# Fitting a nanobody to a strand and helix of HicB

The nanobody covered a patch of the bacterial protein HicB made up of an exposed strand, the loop leading into it, and a neighbouring helix. This surface offered backbone hydrogen bonds, hydrophobic side chains and several acidic groups.

Target sequence: MTYFSYKGYKGTIEPQIETGTLYGKLAFIRDLITYEADTLPKLEAEFKTSVDTYLEDCAELGKTPDTPFKGSLNIRIGEELHRRVAIASCNRSINAFICSAIQEKLDRDSTSDQTSK

Starting nanobody: EVQLLESGGGEVQPGGSLRLSCAASGFTISDAVMSWYRQAPGKQREWVSIISRLGVPHYAESVKGRFTISRDNAKNTLYLQMSSLRAEDTAVYYCARQKRTSPGIVYIGHVDYWGQGTLVTVKP

The predicted pose of the binder on its target:
């Protein structure tokens, strides 16, 4: 989707139906920085301010700022699991298989306690 | 003098509910970005929820759909409604004021005042 971009950071653009406003957050980092405004131009200004504020705060706290996740991981899954994934992927990308598996695990963990039946 | 006083902690069965309160004094709660953190024994303090100056809530993934942050500006009090509690929710819960007060900006992890904490125990 479309992101704001500033100083190497990307920012999301999302509606807030309940308040009739816009909000966003710095994307692909662990730290949570959000910004809000009632118009798109103001939201972009708040996004840029939020990046500058984040960098200033990190310097003040002696913290290294997060860099956005690139979506690349180096993992070791062992010989047998590697073989099983390769076979299960068949003519499909192993990458696509792993992404799907990760998504399913994340979805399951986030909903398992919410859906007490 | 800024003070944050949490209450409402206690023991609860799995699946149960509790409401935590944080009475604020020395400042007007609606002028601040307010948050809840928690710390389980032997673990690092972690962010749970935050409410912006505009009243917009945000939640950690582990508590989305189960916890609700709110405030009562007339009572100068922050709340955390916890439901569907699990053993992993056992922790000391801290009310916090974020250092940045810029409207429309929330930055997790830069706290200038902490409450003393209230213990929540979810029995296994």
């Amino acid at each position: 989707m479309t992101y704001f971009s500033y100083k190497g950071y990307k920012g999301t653009i999302e509606p807030q139906i309940e308040t009739g406003t816009l909000y966003g957050k710095l994307a692909f980092i662990r730290d949570l920085i959000t910004y809000e405004a009632d118009t798109l131009p103001k939201l972009e200004a708040e996004f840029k301010t939020s990046v500058d504020t984040y960098l200033e705060d990190c310097a003040e706290l002696g913290k290294t700022p997060d860099t956005p996740f690139k979506g690349s991981l180096n993992i070791r899954i062992g010989e047998e699991l590697h073989r099983r994934v390769a076979i299960a992927s068949c003519n499909r990308s192993i990458n696509a298989f792993i992404c799907s598996a990760i998504q399913e695990k994340l979805d399951r963990d986030s909903t398992s306690d919410q859906t007490s039946k | 003098e800024v003070q944050l006083l949490e209450s409402g902690g206690g023991e609860v069965q799995p699946g149960g509910s509790l409401r935590l309160s944080c009475a604020a004094s020395g400042f007007t709660i609606s002028d601040a970005v307010m948050s809840w953190y928690r710390q389980a024994p032997g673990k690092q303090r972690e962010w749970v929820s935050i409410i912006s100056r505009l009243g917009v809530p945000h939640y950690a993934e582990s508590v989305k759909g189960r916890f609700t942050i709110s405030r009562d500006n007339a009572k100068n009090t922050l709340y955390l409604q916890m439901s569907s509690l699990r053993a992993e929710d056992t922790a000391v819960y801290y009310c916090a004021r974020q250092k940045r007060t810029s409207p429309g900006i929330v930055y997790i992890g830069h706290v200038d005042y902490w409450g003393q904490g209230t213990l929540v125990t979810v029995k296994p």

Initially, the binder's CDR3 loop paired with the target backbone from Leu32 to Glu36 and reached the helix around Asp57, while CDR2 lay near target Tyr23 and Glu36. Numbering is sequential along each chain, not by an antibody scheme. All structures were computed, and each effect reflects a model's assessment of the interface, not a measurement. Each candidate was built on the best design so far, the incumbent.

## 1. P103K

Binder Pro103, in CDR3, had no consistent contact with the target. With P103K, the binder was expected to bind less tightly, and the starting design remained the incumbent. The candidate could not be placed reliably, so contacts offered no explanation, although proline's rigid ring may have helped shape the loop.

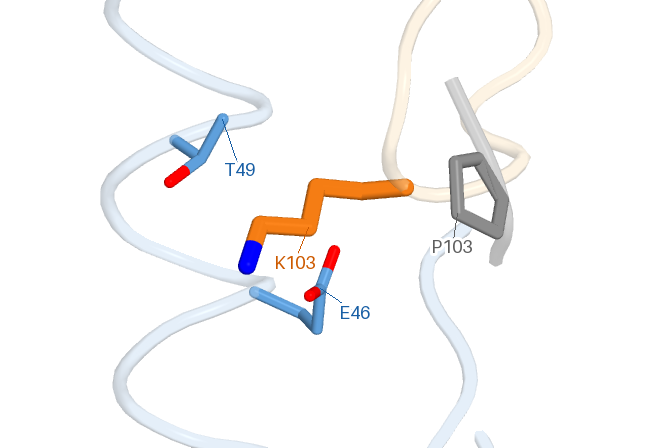
P103K laid onto the earlier pose, with the old side chain gray, the new one orange, and target Glu46 and Thr49 blue. The close-ups each come from a single predicted structure, whose polar contacts are dashed; a bond that most other predictions lack is treated as absent in the text.

## 2. V56H+H58F+R100H

In CDR2, Val56 rested against target Gln16 and Glu36, and His58 against Tyr23 and Thr34. In CDR3, Arg100 touched target Thr53 and formed salt bridges with Glu56 and Asp57. In silico, V56H+H58F+R100H raised affinity for the target, and this candidate became the incumbent.

Binder His56 added hydrogen bonds to target Thr21 and Glu36, Phe58 extended its packing to Lys25 and Leu32, and His100 only grazed the helix as the binder shifted. A better CDR2 fit may have outweighed the lost salt bridges, but no replacement was tested alone.

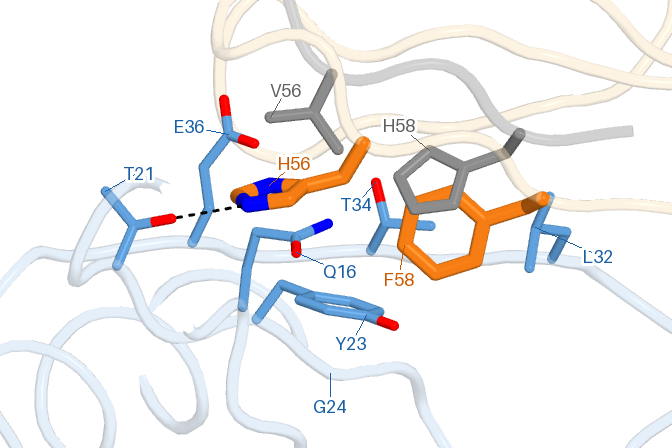
V56H+H58F with target Gln16, Thr21, Tyr23, Leu32, Thr34 and Glu36.

## 3. H56Y+I105V

Binder His56 hydrogen-bonded to target Thr21 and Glu36, while Ile105 in CDR3 lay against target Ile33 and Thr53. Relative to the incumbent, H56Y+I105V lowered predicted affinity and was set aside.

Tyr56 kept the bond to target Thr21 but lost Glu36, and Val105 left target Ile33 for Thr49 and Ser50. Either the missing hydrogen bond or poorer hydrophobic packing could have been responsible.

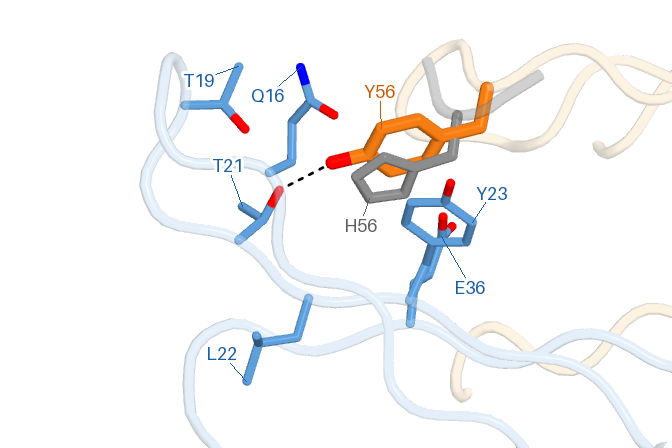
H56Y with target Gln16, Thr21, Tyr23 and Glu36.

## 4. L54K+Y107I

Leu54 in CDR2 met target Glu36 through packing and a backbone hydrogen bond. Tyr107 in CDR3 touched target Tyr54, Leu61 and Lys63 and hydrogen-bonded to Asp57. On this prediction, L54K+Y107I would make binding stronger, and both replacements were carried forward.

Binder Lys54 formed a salt bridge with target Glu36, and Ile107 settled against Asp31, Cys58 and Lys63. In the adjusted pose, binder Ser102 took over hydrogen bonding to Asp57. Charge pairing and a reseated CDR3 were both plausible contributors.

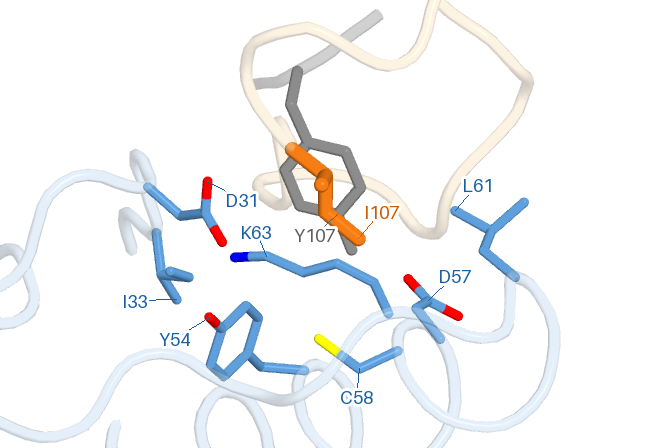
Y107I with target Asp31, Tyr54, Asp57, Cys58, Leu61 and Lys63.

## 5. T101I+I107Y+I108A

In CDR3, Thr101 brushed target Asp57 and Leu61, and Ile107 touched Asp31, Cys58 and Lys63. Binder Ile108 rested on target Leu32, its backbone hydrogen-bonded to Asp31. With T101I+I107Y+I108A, the binder was expected to bind much less tightly, so the incumbent stayed.

Ile101 met target Thr53, Tyr107 bonded to Asp57, and the Ala108 backbone paired with Leu32. Binder Gly104 switched from target Thr34 to Glu36, and binder Ser102 released Asp57. CDR3 had apparently slipped back to its starting register, its alignment along the target strand.

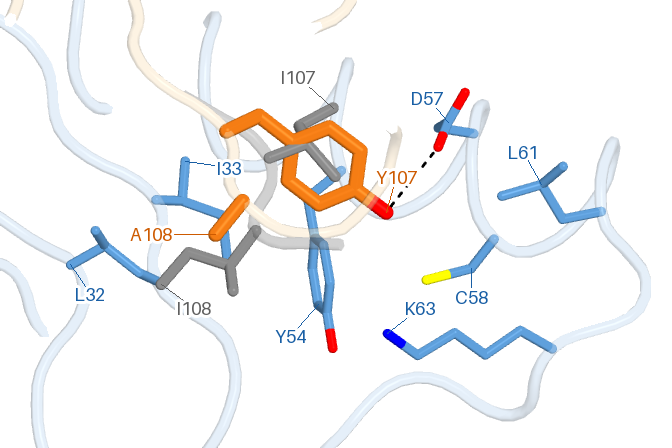
I107Y+I108A with target Leu32, Ile33, Tyr54 and Asp57, the old binder laid onto the new pose.

## 6. I105V

Binder Ile105 now sat against Ile33 and Tyr54 of the target. In silico, I105V lowered affinity and was not retained. Valine touched the same residues, so the contacts did not explain the loss. Being one carbon smaller, it may have filled the space less completely.

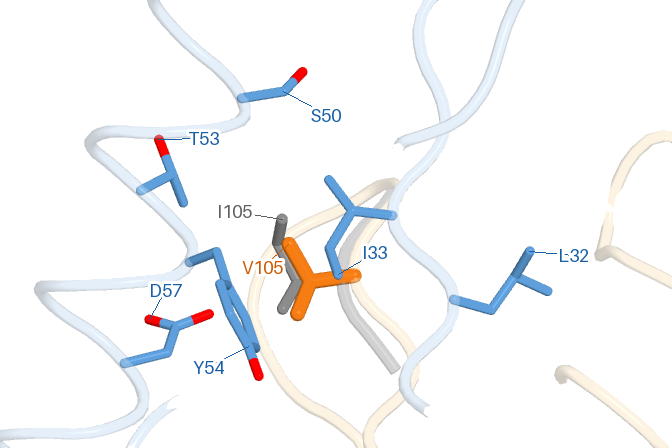
I105V with target Ile33, Thr53 and Tyr54.

## 7. T101I+I108A

Binder Thr101 lightly touched the target helix, while Ile108 contacted target Asp31 and Leu32. Compared with the incumbent, T101I+I108A had lower predicted affinity and was dropped.

Ile101 reached target Thr53, Ala108 again paired with Leu32, and binder Ser102 lost its bonds to Asp57. Since binder Ile107 was unchanged, this rearrangement did not require tyrosine there, and it probably contributed to both losses.

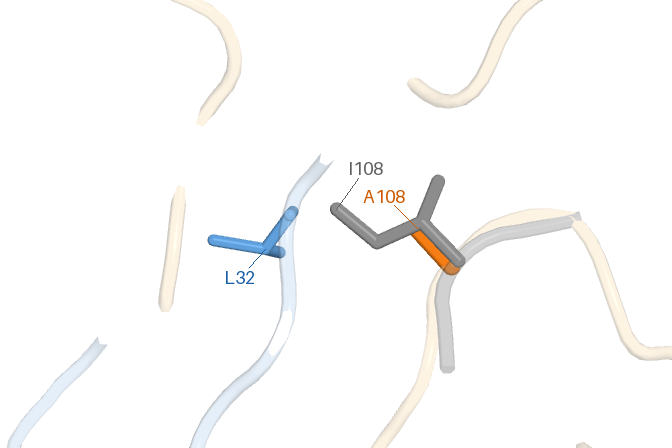
I108A with target Leu32, the old binder laid onto the new pose.

## 8. I105F+I107Q+I108R

Among these CDR3 isoleucines, Ile105 touched target Ile33 and Tyr54, Ile107 touched Asp31, Cys58 and Lys63, and Ile108 touched Asp31 and Leu32. On this prediction, I105F+I107Q+I108R would make binding weaker, and the incumbent stood.

Phe105 spread widely over the target's loop and helix, but Gln107 made only glancing contact and Arg108 had no stable partner. One well-packed ring apparently could not make up for two disengaged neighbours.

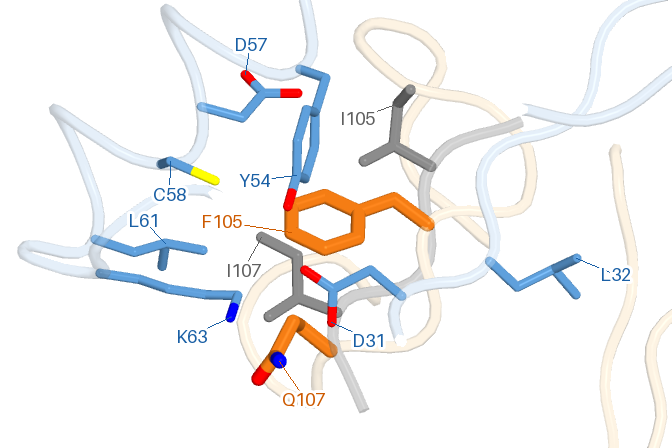
I105F+I107Q with target Asp31, Tyr54, Asp57, Cys58, Leu61 and Lys63.

## 9. I50F+S102N+I105F

Ile50 in CDR2 skimmed target Leu32, binder Ser102 bonded to Asp57 through both backbone and side chain, and Ile105 lay against target Ile33 and Tyr54. With I50F+S102N+I105F, the binder was expected to bind far less tightly, and none was kept.

Phe50 covered target Leu32 and Thr34, but Asn102 disengaged and Phe105 exchanged target Tyr54 for Thr53. Losing the bonds to Asp57 was a likely cost, though the three effects could not be separated.

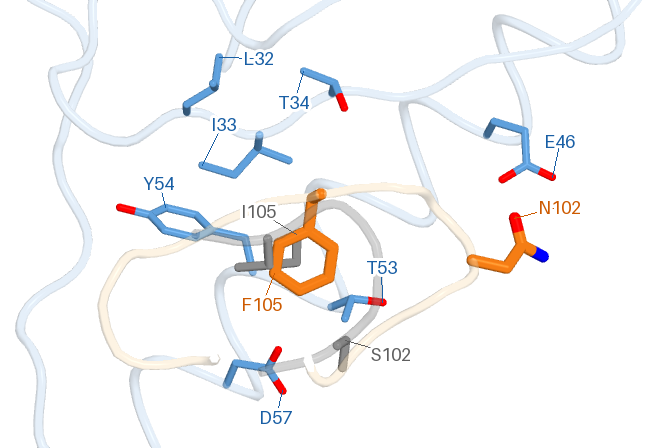
I105F+S102N with target Ile33, Thr53, Tyr54 and Asp57.

## 10. S102H+I107H

Binder Ser102 held target Asp57, and Ile107 lay among target Asp31, Cys58 and Lys63. In silico, S102H+I107H reduced affinity, leaving the incumbent in place.

His102 bonded to target Glu46 instead, His107 kept only Lys63, and binder Ile108 lost its bond to Asp31. The flat imidazole rings may have fitted poorly where a small hydroxyl and a branched hydrocarbon had sat.

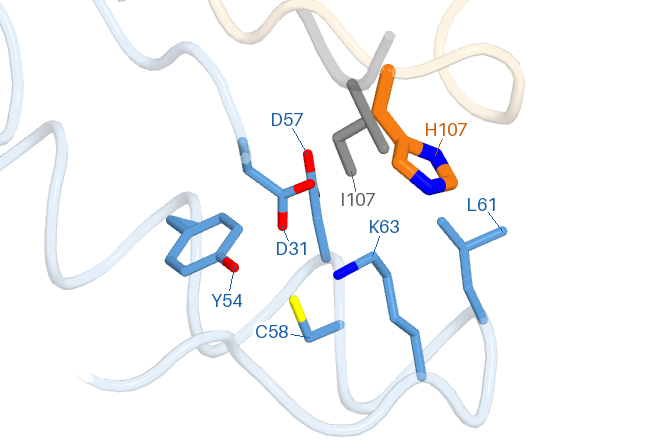
I107H with target Asp31, Cys58 and Lys63.

## 11. K99V

Lys99, near the start of CDR3, had no persistent target contact. Relative to the incumbent, K99V raised predicted affinity, and the replacement was carried forward.

Val99 packed against Leu61 on the target helix. A compact nonpolar side chain presumably suited this leucine better than a flexible, charged one, and here the gain belonged to a single replacement.

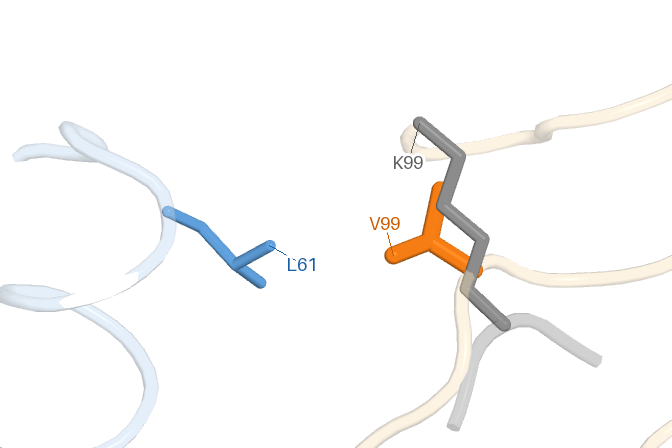
K99V with target Leu61.

## 12. I108P

In the new incumbent, binder Ile108 rested on target Asp31 and bonded to it through the backbone. On this prediction, I108P would weaken binding, so isoleucine stayed.

Pro108 scarcely reached Asp31, and as the binder moved, its Val99 left target Leu61 and its Ser102 left Asp57. Proline lacks an amide hydrogen and restricts the backbone, either of which could have unseated the loop.

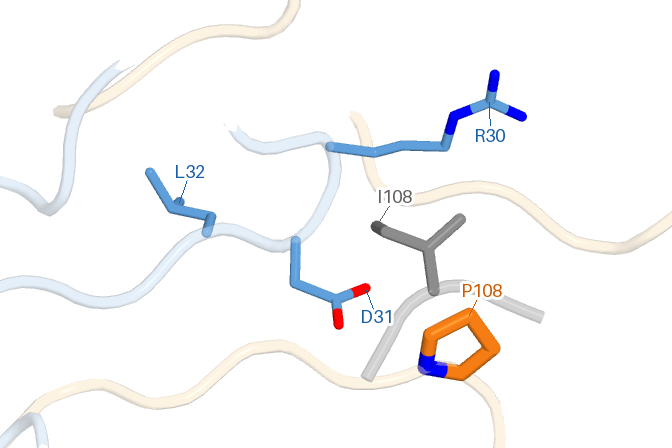
I108P with target Arg30, Asp31 and Leu32.

## 13. I108A

This candidate shortened binder Ile108, the partner of target Asp31, and changed nothing else. With I108A, the binder was expected to bind much less tightly, and the incumbent was retained.

The binder adopted a different pose, with Ala108 again paired to the backbone of target Leu32. Isoleucine's bulk thus seemed to help hold the loop in register. The penalty was larger than with T101I+I108A, a warning that a replacement's effect can depend on its companions.

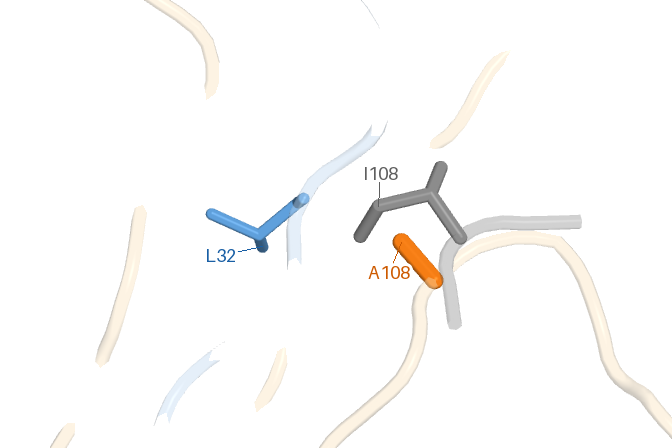
I108A beside target Leu32, with the old binder laid onto the new pose.

## 14. H110R

His110, late in CDR3, leaned against target Lys63. In silico, H110R sharply lowered affinity and was discarded.

Arg110 lay against target Leu61 instead, and binder Val99 lost that contact in the shifted pose. Arginine's positive charge may have been unwelcome beside Lys63, and its long side chain may have displaced the valine.

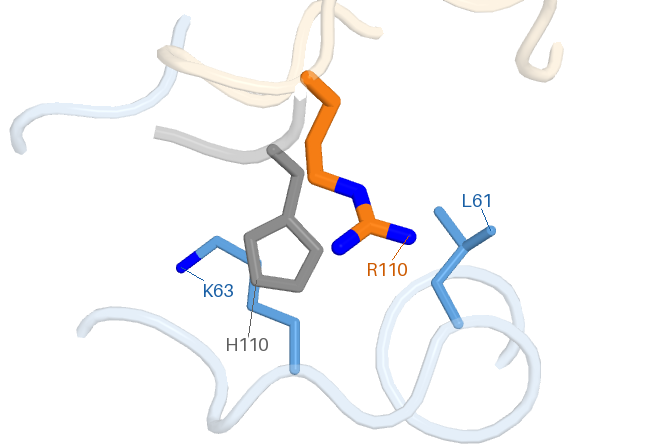
H110R with target Leu61 and Lys63.

## 15. G104N

Gly104 in CDR3 paired backbone to backbone with target Thr34. Against the incumbent, G104N lowered predicted affinity and was not adopted.

Asn104 preserved that pairing and added hydrogen bonds to the target's Thr34 backbone and Ser50, so the contacts did not account for the result. Backbone strain, or the cost of stripping water from the amide, may have exceeded the gain.

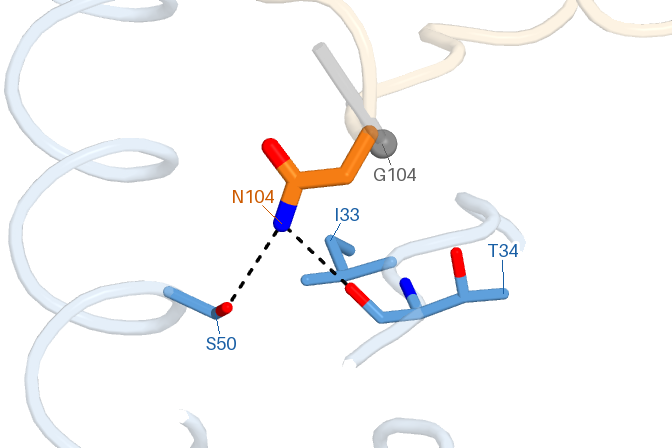
G104N with target Ile33, Thr34 and Ser50.

## The resulting design and what HicB favored

Candidate 11 was the best overall, carrying L54K+V56H+H58F+K99V+R100H+Y107I. It was predicted to bind far more tightly than the starting nanobody, with moderate confidence in the modelled interface.

Final sequence: EVQLLESGGGEVQPGGSLRLSCAASGFTISDAVMSWYRQAPGKQREWVSIISRKGHPFYAESVKGRFTISRDNAKNTLYLQMSSLRAEDTAVYYCARQVHTSPGIVIIGHVDYWGQGTLVTVKP

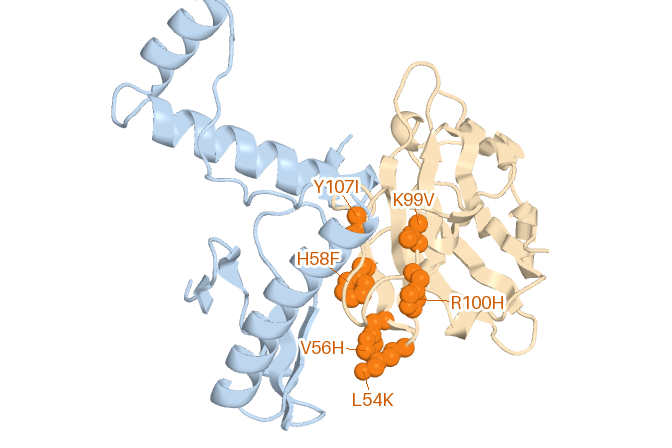
The final complex, with the target pale blue, the binder pale orange, and side chains that differ from the start as orange spheres.

The predictions favored a CDR3 held in one register, with the backbones of binder Gly104, Val106 and Ile108 bonded to target Thr34, Leu32 and Asp31, respectively. Single replacements supported glycine at binder position 104, valine at 99 against target Leu61, isoleucine at 105 against Ile33 and Tyr54, isoleucine at 108, and histidine at 110 beside Lys63.

Combined replacements gave less direct support for a small hydroxyl at binder position 102 facing target Asp57, a branched hydrophobe at 107, a positive charge at 54 facing Glu36, and an aromatic ring at 58 over Leu32 and Thr34. Framework Arg86 also formed a salt bridge with target Asp113, but was never varied.

The predictions disfavored shrinking binder Ile105 or Ile108, placing proline at 108 or arginine at 110, and enlarging Gly104 or, less certainly, Ser102. New local contacts did not compensate when CDR3 lost its hydrogen bonds to target Asp31 or Asp57.